# An antibody Fv against a cyanobacterial PIN domain

The target is a PIN domain-containing protein from Cyanophyceae: MLDTHTFIWYSEGLPNLPNPIRIAIEDADQAYVSIVSLWEIAIKVSLGKLALQADYTTLESGLLSARLTLLPISFDDTVGVISLPSHHRDPFDRILVAQAINLNCPLVSRDSILDAYPVQRSWV

The starting Fv, with heavy (HC) and light (LC) chains each numbered sequentially: VH: EVQLVQSGAEVKKPGSSVKVSCKASGGSFAHYSISWVRQAPGQGLEWMGGIIPTTGKPNYAQKFQGRVTITADESTSTAYMELSSLRSEDTAVYYCAREDTYEEVIDSWGQGTLVTVSS VL: NFMLTQPHSVSESPGKTVTISCTRSSGSTGSSDVYWYQQRPGSAPTTVIYRDDERFSGVPDRFSGSIDSSSNSASLTISGLKTEDEADYYCQSWSWSTFEEVFGGGTKLTVL

This is the structural model for those sequences.
Amino acid sequence: MLDTHTFIWYSEGLPNLPNPIRIAIEDADQAYVSIVSLWEIAIKVSLGKLALQADYTTLESGLLSARLTLLPISFDDTVGVISLPSHHRDPFDRILVAQAINLNCPLVSRDSILDAYPVQRSWV
Amino acid sequence: EVQLVQSGAEVKKPGSSVKVSCKASGGSFAHYSISWVRQAPGQGLEWMGGIIPTTGKPNYAQKFQGRVTITADESTSTAYMELSSLRSEDTAVYYCAREDTYEEVIDSWGQGTLVTVSS
Amino acid sequence: NFMLTQPHSVSESPGKTVTISCTRSSGSTGSSDVYWYQQRPGSAPTTVIYRDDERFSGVPDRFSGSIDSSSNSASLTISGLKTEDEADYYCQSWSWSTFEEVFGGGTKLTVL
């Protein structure tokens, strides 16, 4: 599962994403993006915090064309947030971590603070 | 490497306005925002607002809402900050900063512009 | 809105380690990323740490950022202090309640 920054870097072809990570995403049997990441992007665009070059309304079709799977939030994902340790309080990161745990998949993220959670973080 | 070059120092009277420019040399504003931060003599940093030049969408700190106008000209890679109804407490160095909004990091700061408001 | 409280000054000897705290007055430090800037006398600020713990390009690995949720604070840690590290340091975070950037009051680091 990609975190929000990894998704932006991957979808825009940015050099911020190391080649080994990009290849691992492309070679994976399943690569996921949460609806939470799209929600975070929408908030940041609306607040002038993110200068997205693509039209936001094209992101869903774009991720499907890139063979990424868009995940909804389940109730079980929200339950999972309750049992997470209180290492930090970013609500977007906490729900992404809960989803990755529930799917039993790695979370692709450069953010090493997520190592405090019971999730496997993937980054070179 | 992008350099932000700001306009020169200004001396203003109370009640007037000042407009500071910030030009990006050797770069574009694509996926970037420009922020304005001021520093009164001997004081800390204070955020005034910012703009996304590609959309012209500004955001202002509550303290400056109604007195500050931030604009950008993408064709000249230049951002502007105008502060009206100047007071002596507006005496400060005014910095522009360029943020890569995809990395969420300020990668360049202007040299600063001293604005002195003398009664 | 919240305030970010930093010590006014810290000092330590060359080769030692210093930690500069940044305590948030209300809401969680985890609700927004924390940034750190260095300002040498007479110069513009420069980015040191972004998004809690990421070092900006060219920043030595002896600089590190961290979050301590138990004290509702962020920290900038500088190991192997050098005289060139003498500067003012500012933390910064985003306010979701006012939609603006908030700076800490700044910390003067002296290397004796």

All structures and binding changes here are computed predictions, not laboratory measurements.

## The surfaces around target R110 and Q53

Step 1 combines HC A30P with LC D52N/E54Y. Predicted affinity is higher, and this becomes the running best. LC Y54 trades the glutamate's salt bridge to target R110 for packing and hydrogen bonds to the backbone of target R110 and D111. HC P30 only grazes the target, and LC N52 has no lasting contact. The tyrosine is a plausible contributor, but its effect is not isolated.

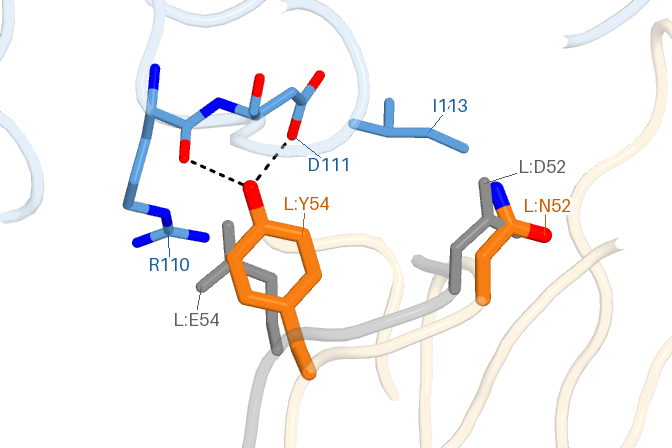
LC D52N/E54Y beside target R110, D111 and I113, with old side chains gray, new ones orange and target residues blue. These views use one predicted model apiece and draw its polar contacts as dashes; the text goes by what most predictions agree on, which may be fewer bonds.

Step 2, HC E103R, scores far below the running best. The CDR-H3 glutamate hydrogen-bonds to target N16 and pairs with target R110, whereas the arginine variant cannot be placed reliably. Repulsion between the two arginines is a likely cause.

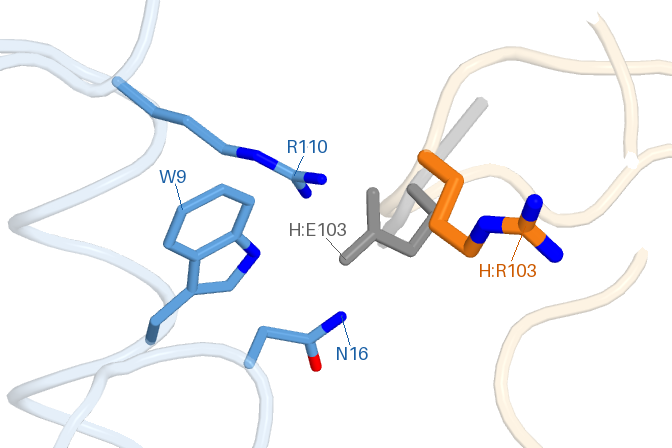
HC E103R with target W9, N16 and R110.

Step 3, HC P30I, leaves predicted affinity about unchanged and is not kept. Isoleucine packs against target Q53, which proline only brushes, but HC Y102 and LC S31 lose packing elsewhere.

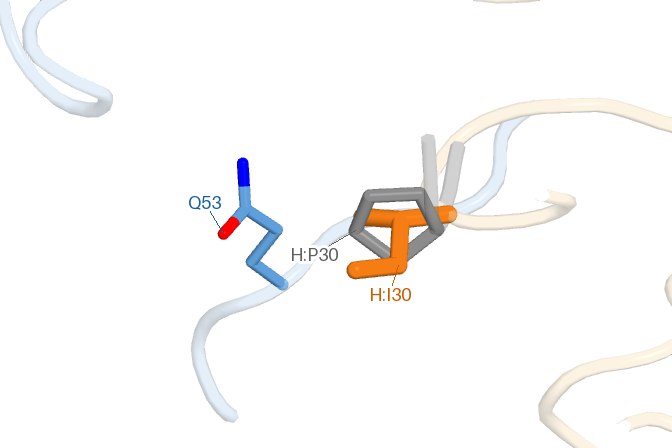
HC P30I with target Q53.

In step 4, HC E104D with LC T29I/Y54E is strongly disfavored by the calculation. The mutations shorten the acid that engages target H5 and K44, enlarge a residue near target R89 and remove the tyrosine from target R110 and D111. No dependable complex emerges, and the loss cannot be assigned to one mutation.

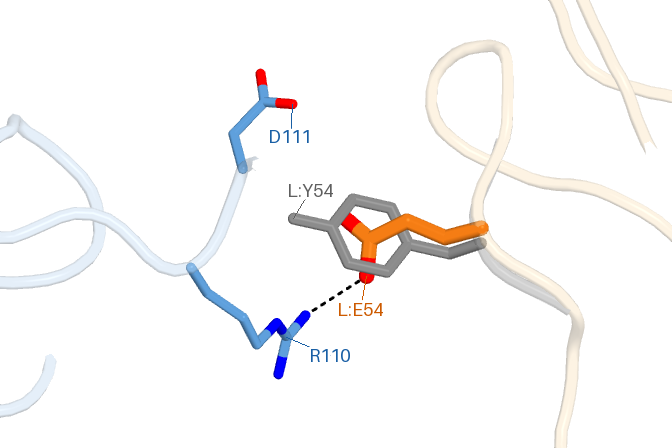
LC Y54E with target R110 and D111.

Step 5, LC Y54L, lowers predicted affinity. Leucine makes only glancing contact with target R110, giving up the tyrosine's packing and hydrogen bonds. This charged patch appears to suit a side chain with a polar tip.

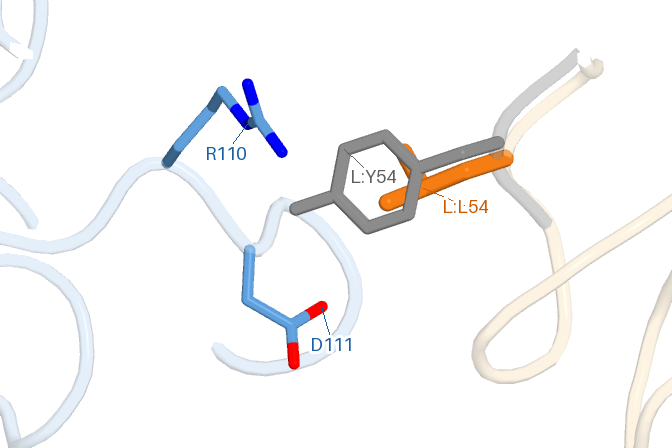
LC Y54L with target R110 and D111.

## The CDR-H3 acids, CDR-H2 and CDR-L2

With HC E104H in step 6, predicted affinity is much lower. Glutamate hydrogen-bonds to target H5 and forms a salt bridge with target K44, while the histidine variant has no reliable pose. The loss of negative charge beside the lysine probably matters.

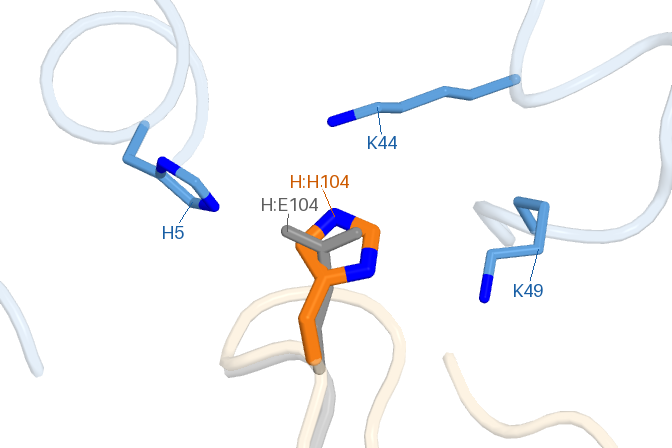
HC E104H with target H5, K44 and K49.

Step 7, HC P58W, is superior by the score and is carried forward. Neither residue has a stable target contact. Elsewhere, HC P30 gains a backbone hydrogen bond to target Q53 and HC Y102 loses one to target W9. An indirect effect through CDR-H2 shape is possible, but the contacts do not explain the gain.

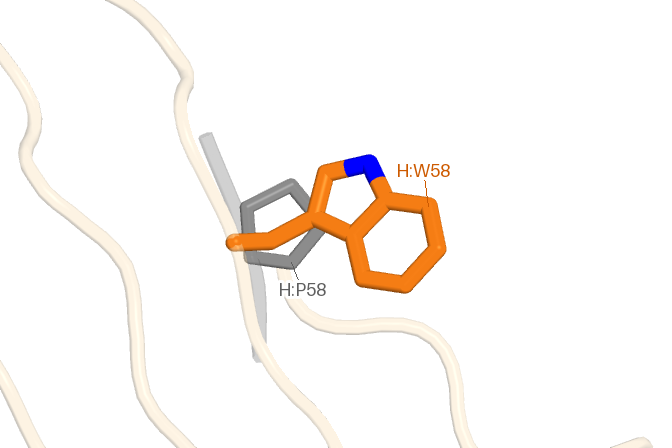
HC P58W, with no target residue near enough to draw.

Step 8, LC Y54K, scores level with the running best, so tyrosine stays. Lysine replaces the ring's packing and hydrogen bonds with a salt bridge to target D111, suggesting that different polar interactions can serve here.

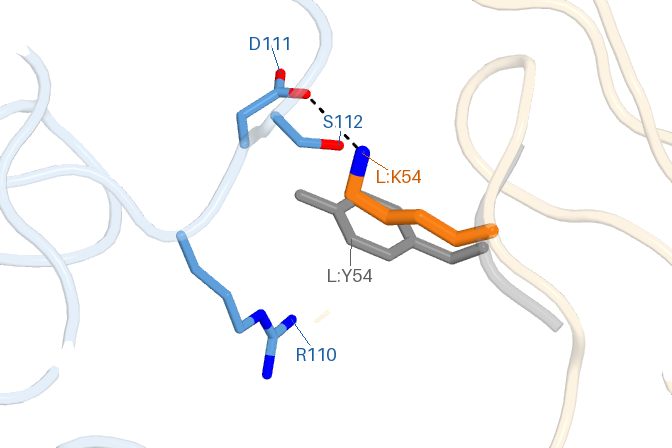
LC Y54K with target R110, D111 and S112.

In step 9, HC E103L is neither favored nor disfavored, and glutamate is retained. Leucine still packs against target W9 and N16, without the hydrogen bond or the salt bridge to target R110. The negative charge thus seems dispensable, and the penalty in step 2 more likely comes from arginine's charge or length.

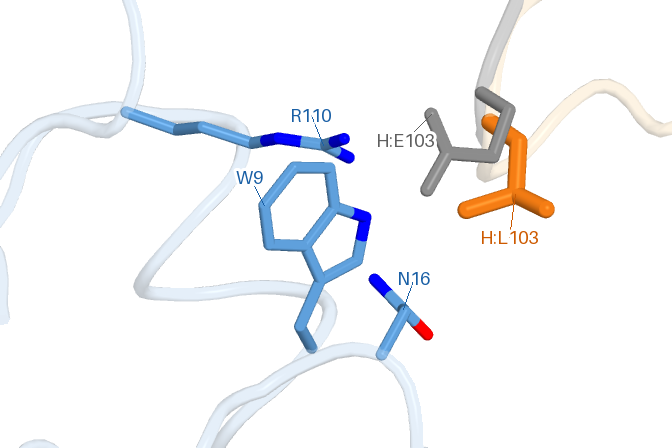
HC E103L with target W9, N16 and R110.

Step 10, LC Y50P, is inferior by the score. This framework tyrosine only skims target R110, and proline loses even that. Contacts of HC P30 and HC H31 also disappear. Proline may distort the strand leading into CDR-L2, since the direct contact seems too slight to explain the result.

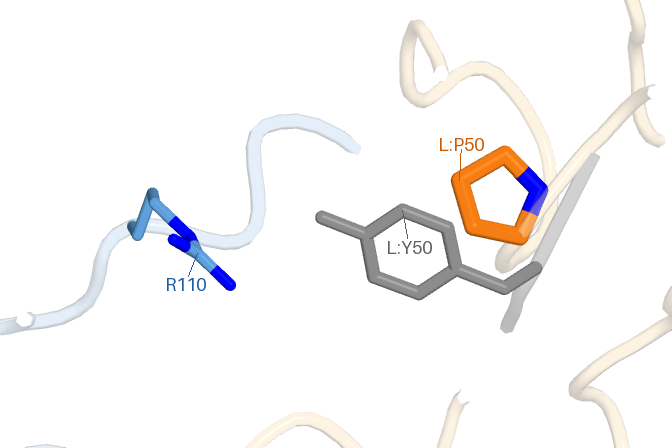
LC Y50P with target R110.

## The heavy chain along the target's G48–Q53 loop

Step 11 joins HC H31R/T101V to LC T29I and scores far below the running best. HC R31 lies against target Q53, where histidine meets target A51. HC V101 lacks threonine's hydrogen bond to the target A51 backbone, and LC I29 loses a faint contact with target R89. This step alone cannot separate their effects.

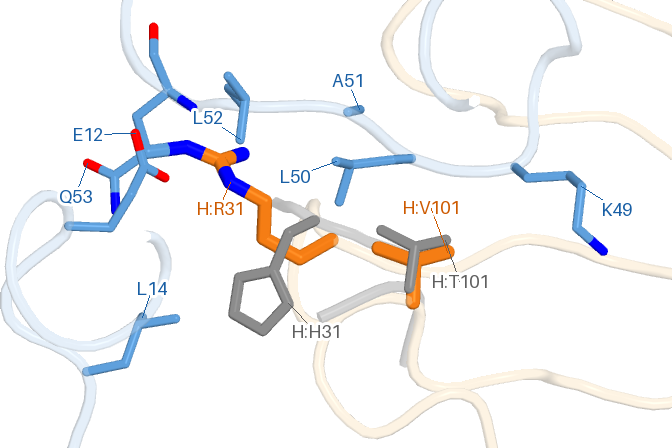
HC H31R/T101V with target E12, L14 and K49 through Q53.

Step 12, HC I52A, is favored by the calculation and becomes the running best. Alanine packs against target G48 and A51 just as isoleucine does. HC N59 now reaches target L47 and HC Y102 regains its bond to target W9, although HC H31 and LC Y54 lose contacts. The smaller side chain may let CDR-H2 settle more comfortably against the loop.

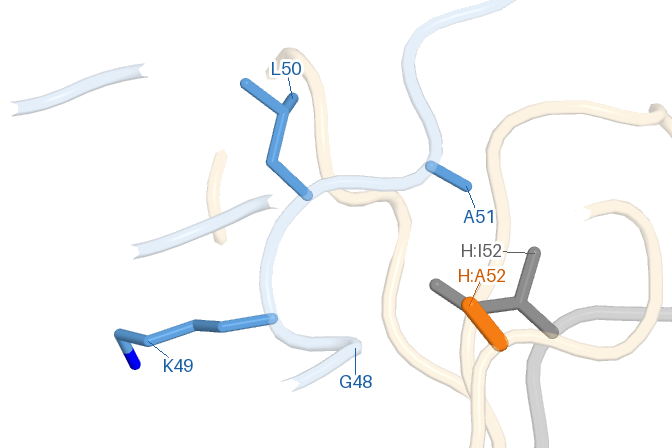
HC I52A with target G48, K49, L50 and A51.

In step 13, HC T101V alone makes little difference to predicted affinity and is not adopted. Valine, similar in shape to threonine, stays against target L50 but loses the packing on target K49 and the bond to target A51. The hydroxyl appears optional, which points to HC H31R, LC T29I or the combination in step 11, though the background has since changed.

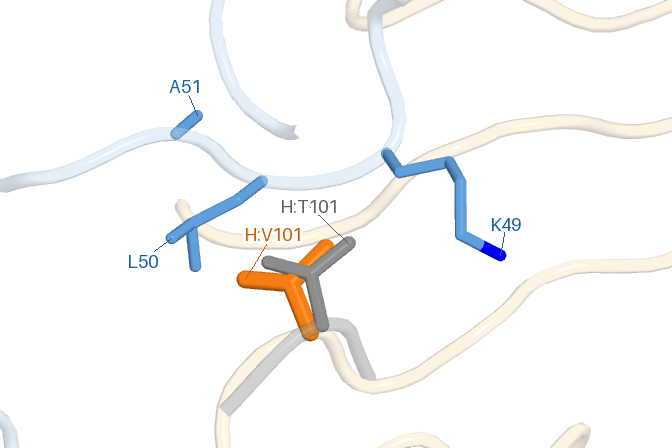
HC T101V with target K49, L50 and A51.

## Target K44 and the light-chain face

Step 14, HC P30Y/E104D with LC Y54E, scores about the same as the running best, which stands. HC Y30 packs against target Q53 without the backbone hydrogen bond, HC D104 preserves the links to target H5 and K44, and LC E54 pairs with target R110. Both acids from step 4 are therefore tolerated in this setting. LC T29I, shared by steps 4 and 11, comes under suspicion but is never tested alone.

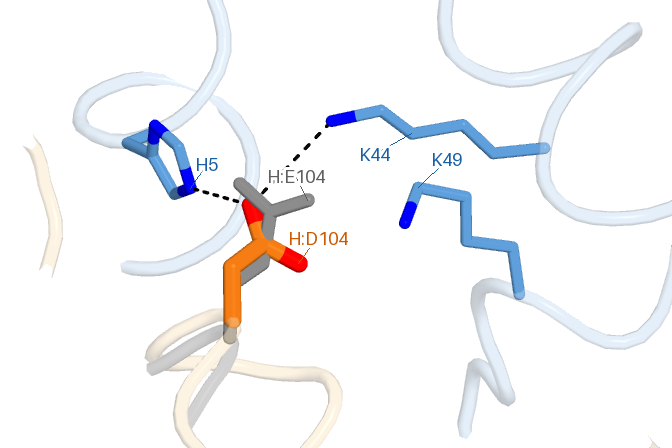
HC E104D with target H5, K44 and K49.

The calculation is indifferent to LC N52I in step 15, and asparagine stays. Isoleucine turns a marginal contact with target I113 into hydrophobic packing, while LC S31 loses a backbone hydrogen bond to target D90. These changes may offset each other.

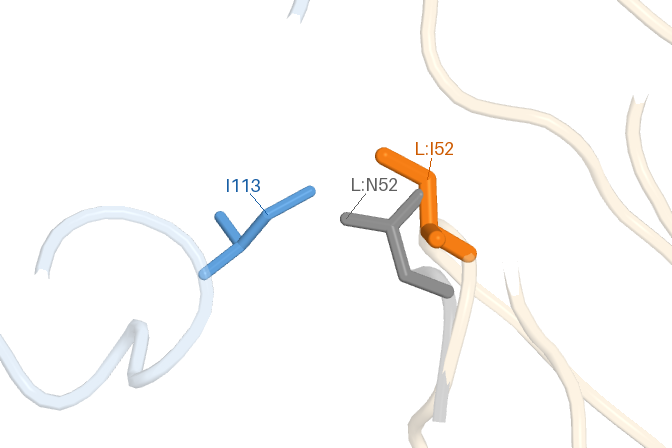
LC N52I with target I113.

Step 16, LC W94L, gives similar predicted affinity and is not kept. Tryptophan covers target L47 and K49, and leucine only the lysine, which gains a salt bridge from HC E99. The large ring does not appear essential.

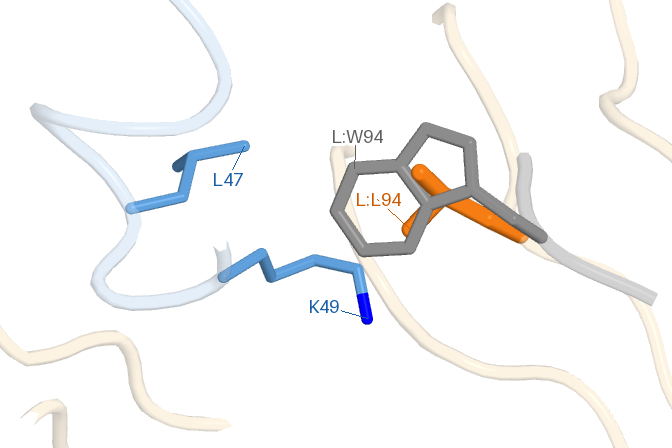
LC W94L with target L47 and K49.

In step 17, LC W96Y scores on a par with the running best, and tryptophan remains. Tyrosine gives up packing against target E40, I43 and K44 but retains target P91 and F92 and the hydrogen bond to target D90. An aromatic ring bearing a hydrogen-bond donor may be enough.

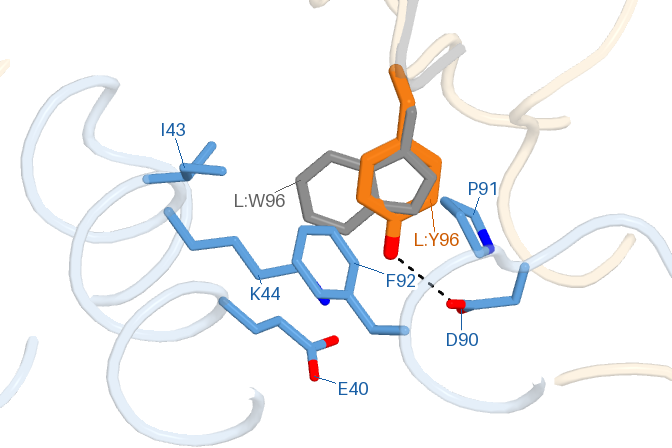
LC W96Y with target E40, I43, K44, D90, P91 and F92.

## The interface as a whole

The overall best design comes from step 12. It carries HC A30P/I52A/P58W and LC D52N/E54Y, and its predicted affinity is far higher than that of the start, with a confidently modelled interface.

Its sequence is: VH: EVQLVQSGAEVKKPGSSVKVSCKASGGSFPHYSISWVRQAPGQGLEWMGGIAPTTGKWNYAQKFQGRVTITADESTSTAYMELSSLRSEDTAVYYCAREDTYEEVIDSWGQGTLVTVSS VL: NFMLTQPHSVSESPGKTVTISCTRSSGSTGSSDVYWYQQRPGSAPTTVIYRNDYRFSGVPDRFSGSIDSSSNSASLTISGLKTEDEADYYCQSWSWSTFEEVFGGGTKLTVL

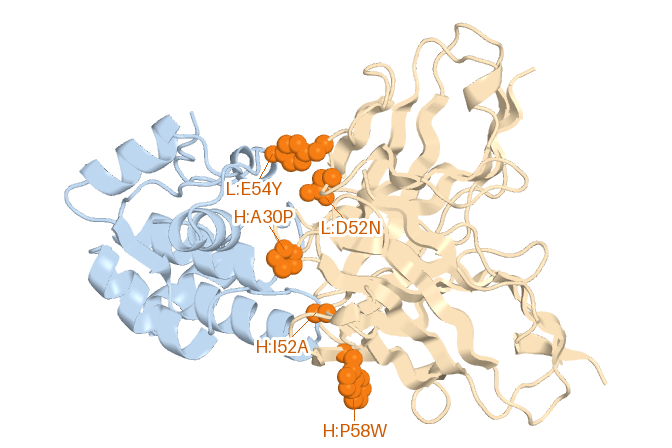
The final complex, with the target pale blue, the binder pale orange and side chains that differ from the start as orange spheres.

The predictions favor a binder centered on CDR-H3. HC Y102, never varied, lies against target I8, E12, L14, L50 and L52. HC 104 calls for an acid facing target H5 and K44, with aspartate tolerated in one combination. HC 103 accepts glutamate or leucine, and HC 101 threonine or valine. In CDR-H2, the calculation prefers a small residue at HC 52 and, for unclear reasons, tryptophan over proline at HC 58.

On the light chain, the predictions favor a polar-tipped residue such as tyrosine or lysine at LC 54, beside target R110 and D111. CDR-L3 supplies hydrophobic cover around target I43, L47 and F92, with tryptophan or leucine at LC 94 and tryptophan or tyrosine at LC 96. The predictions argue against arginine at HC 103, histidine at HC 104, leucine at LC 54 and proline at LC 50. HC H31R and LC T29I also warrant caution, although the evidence against them comes only from combined mutations.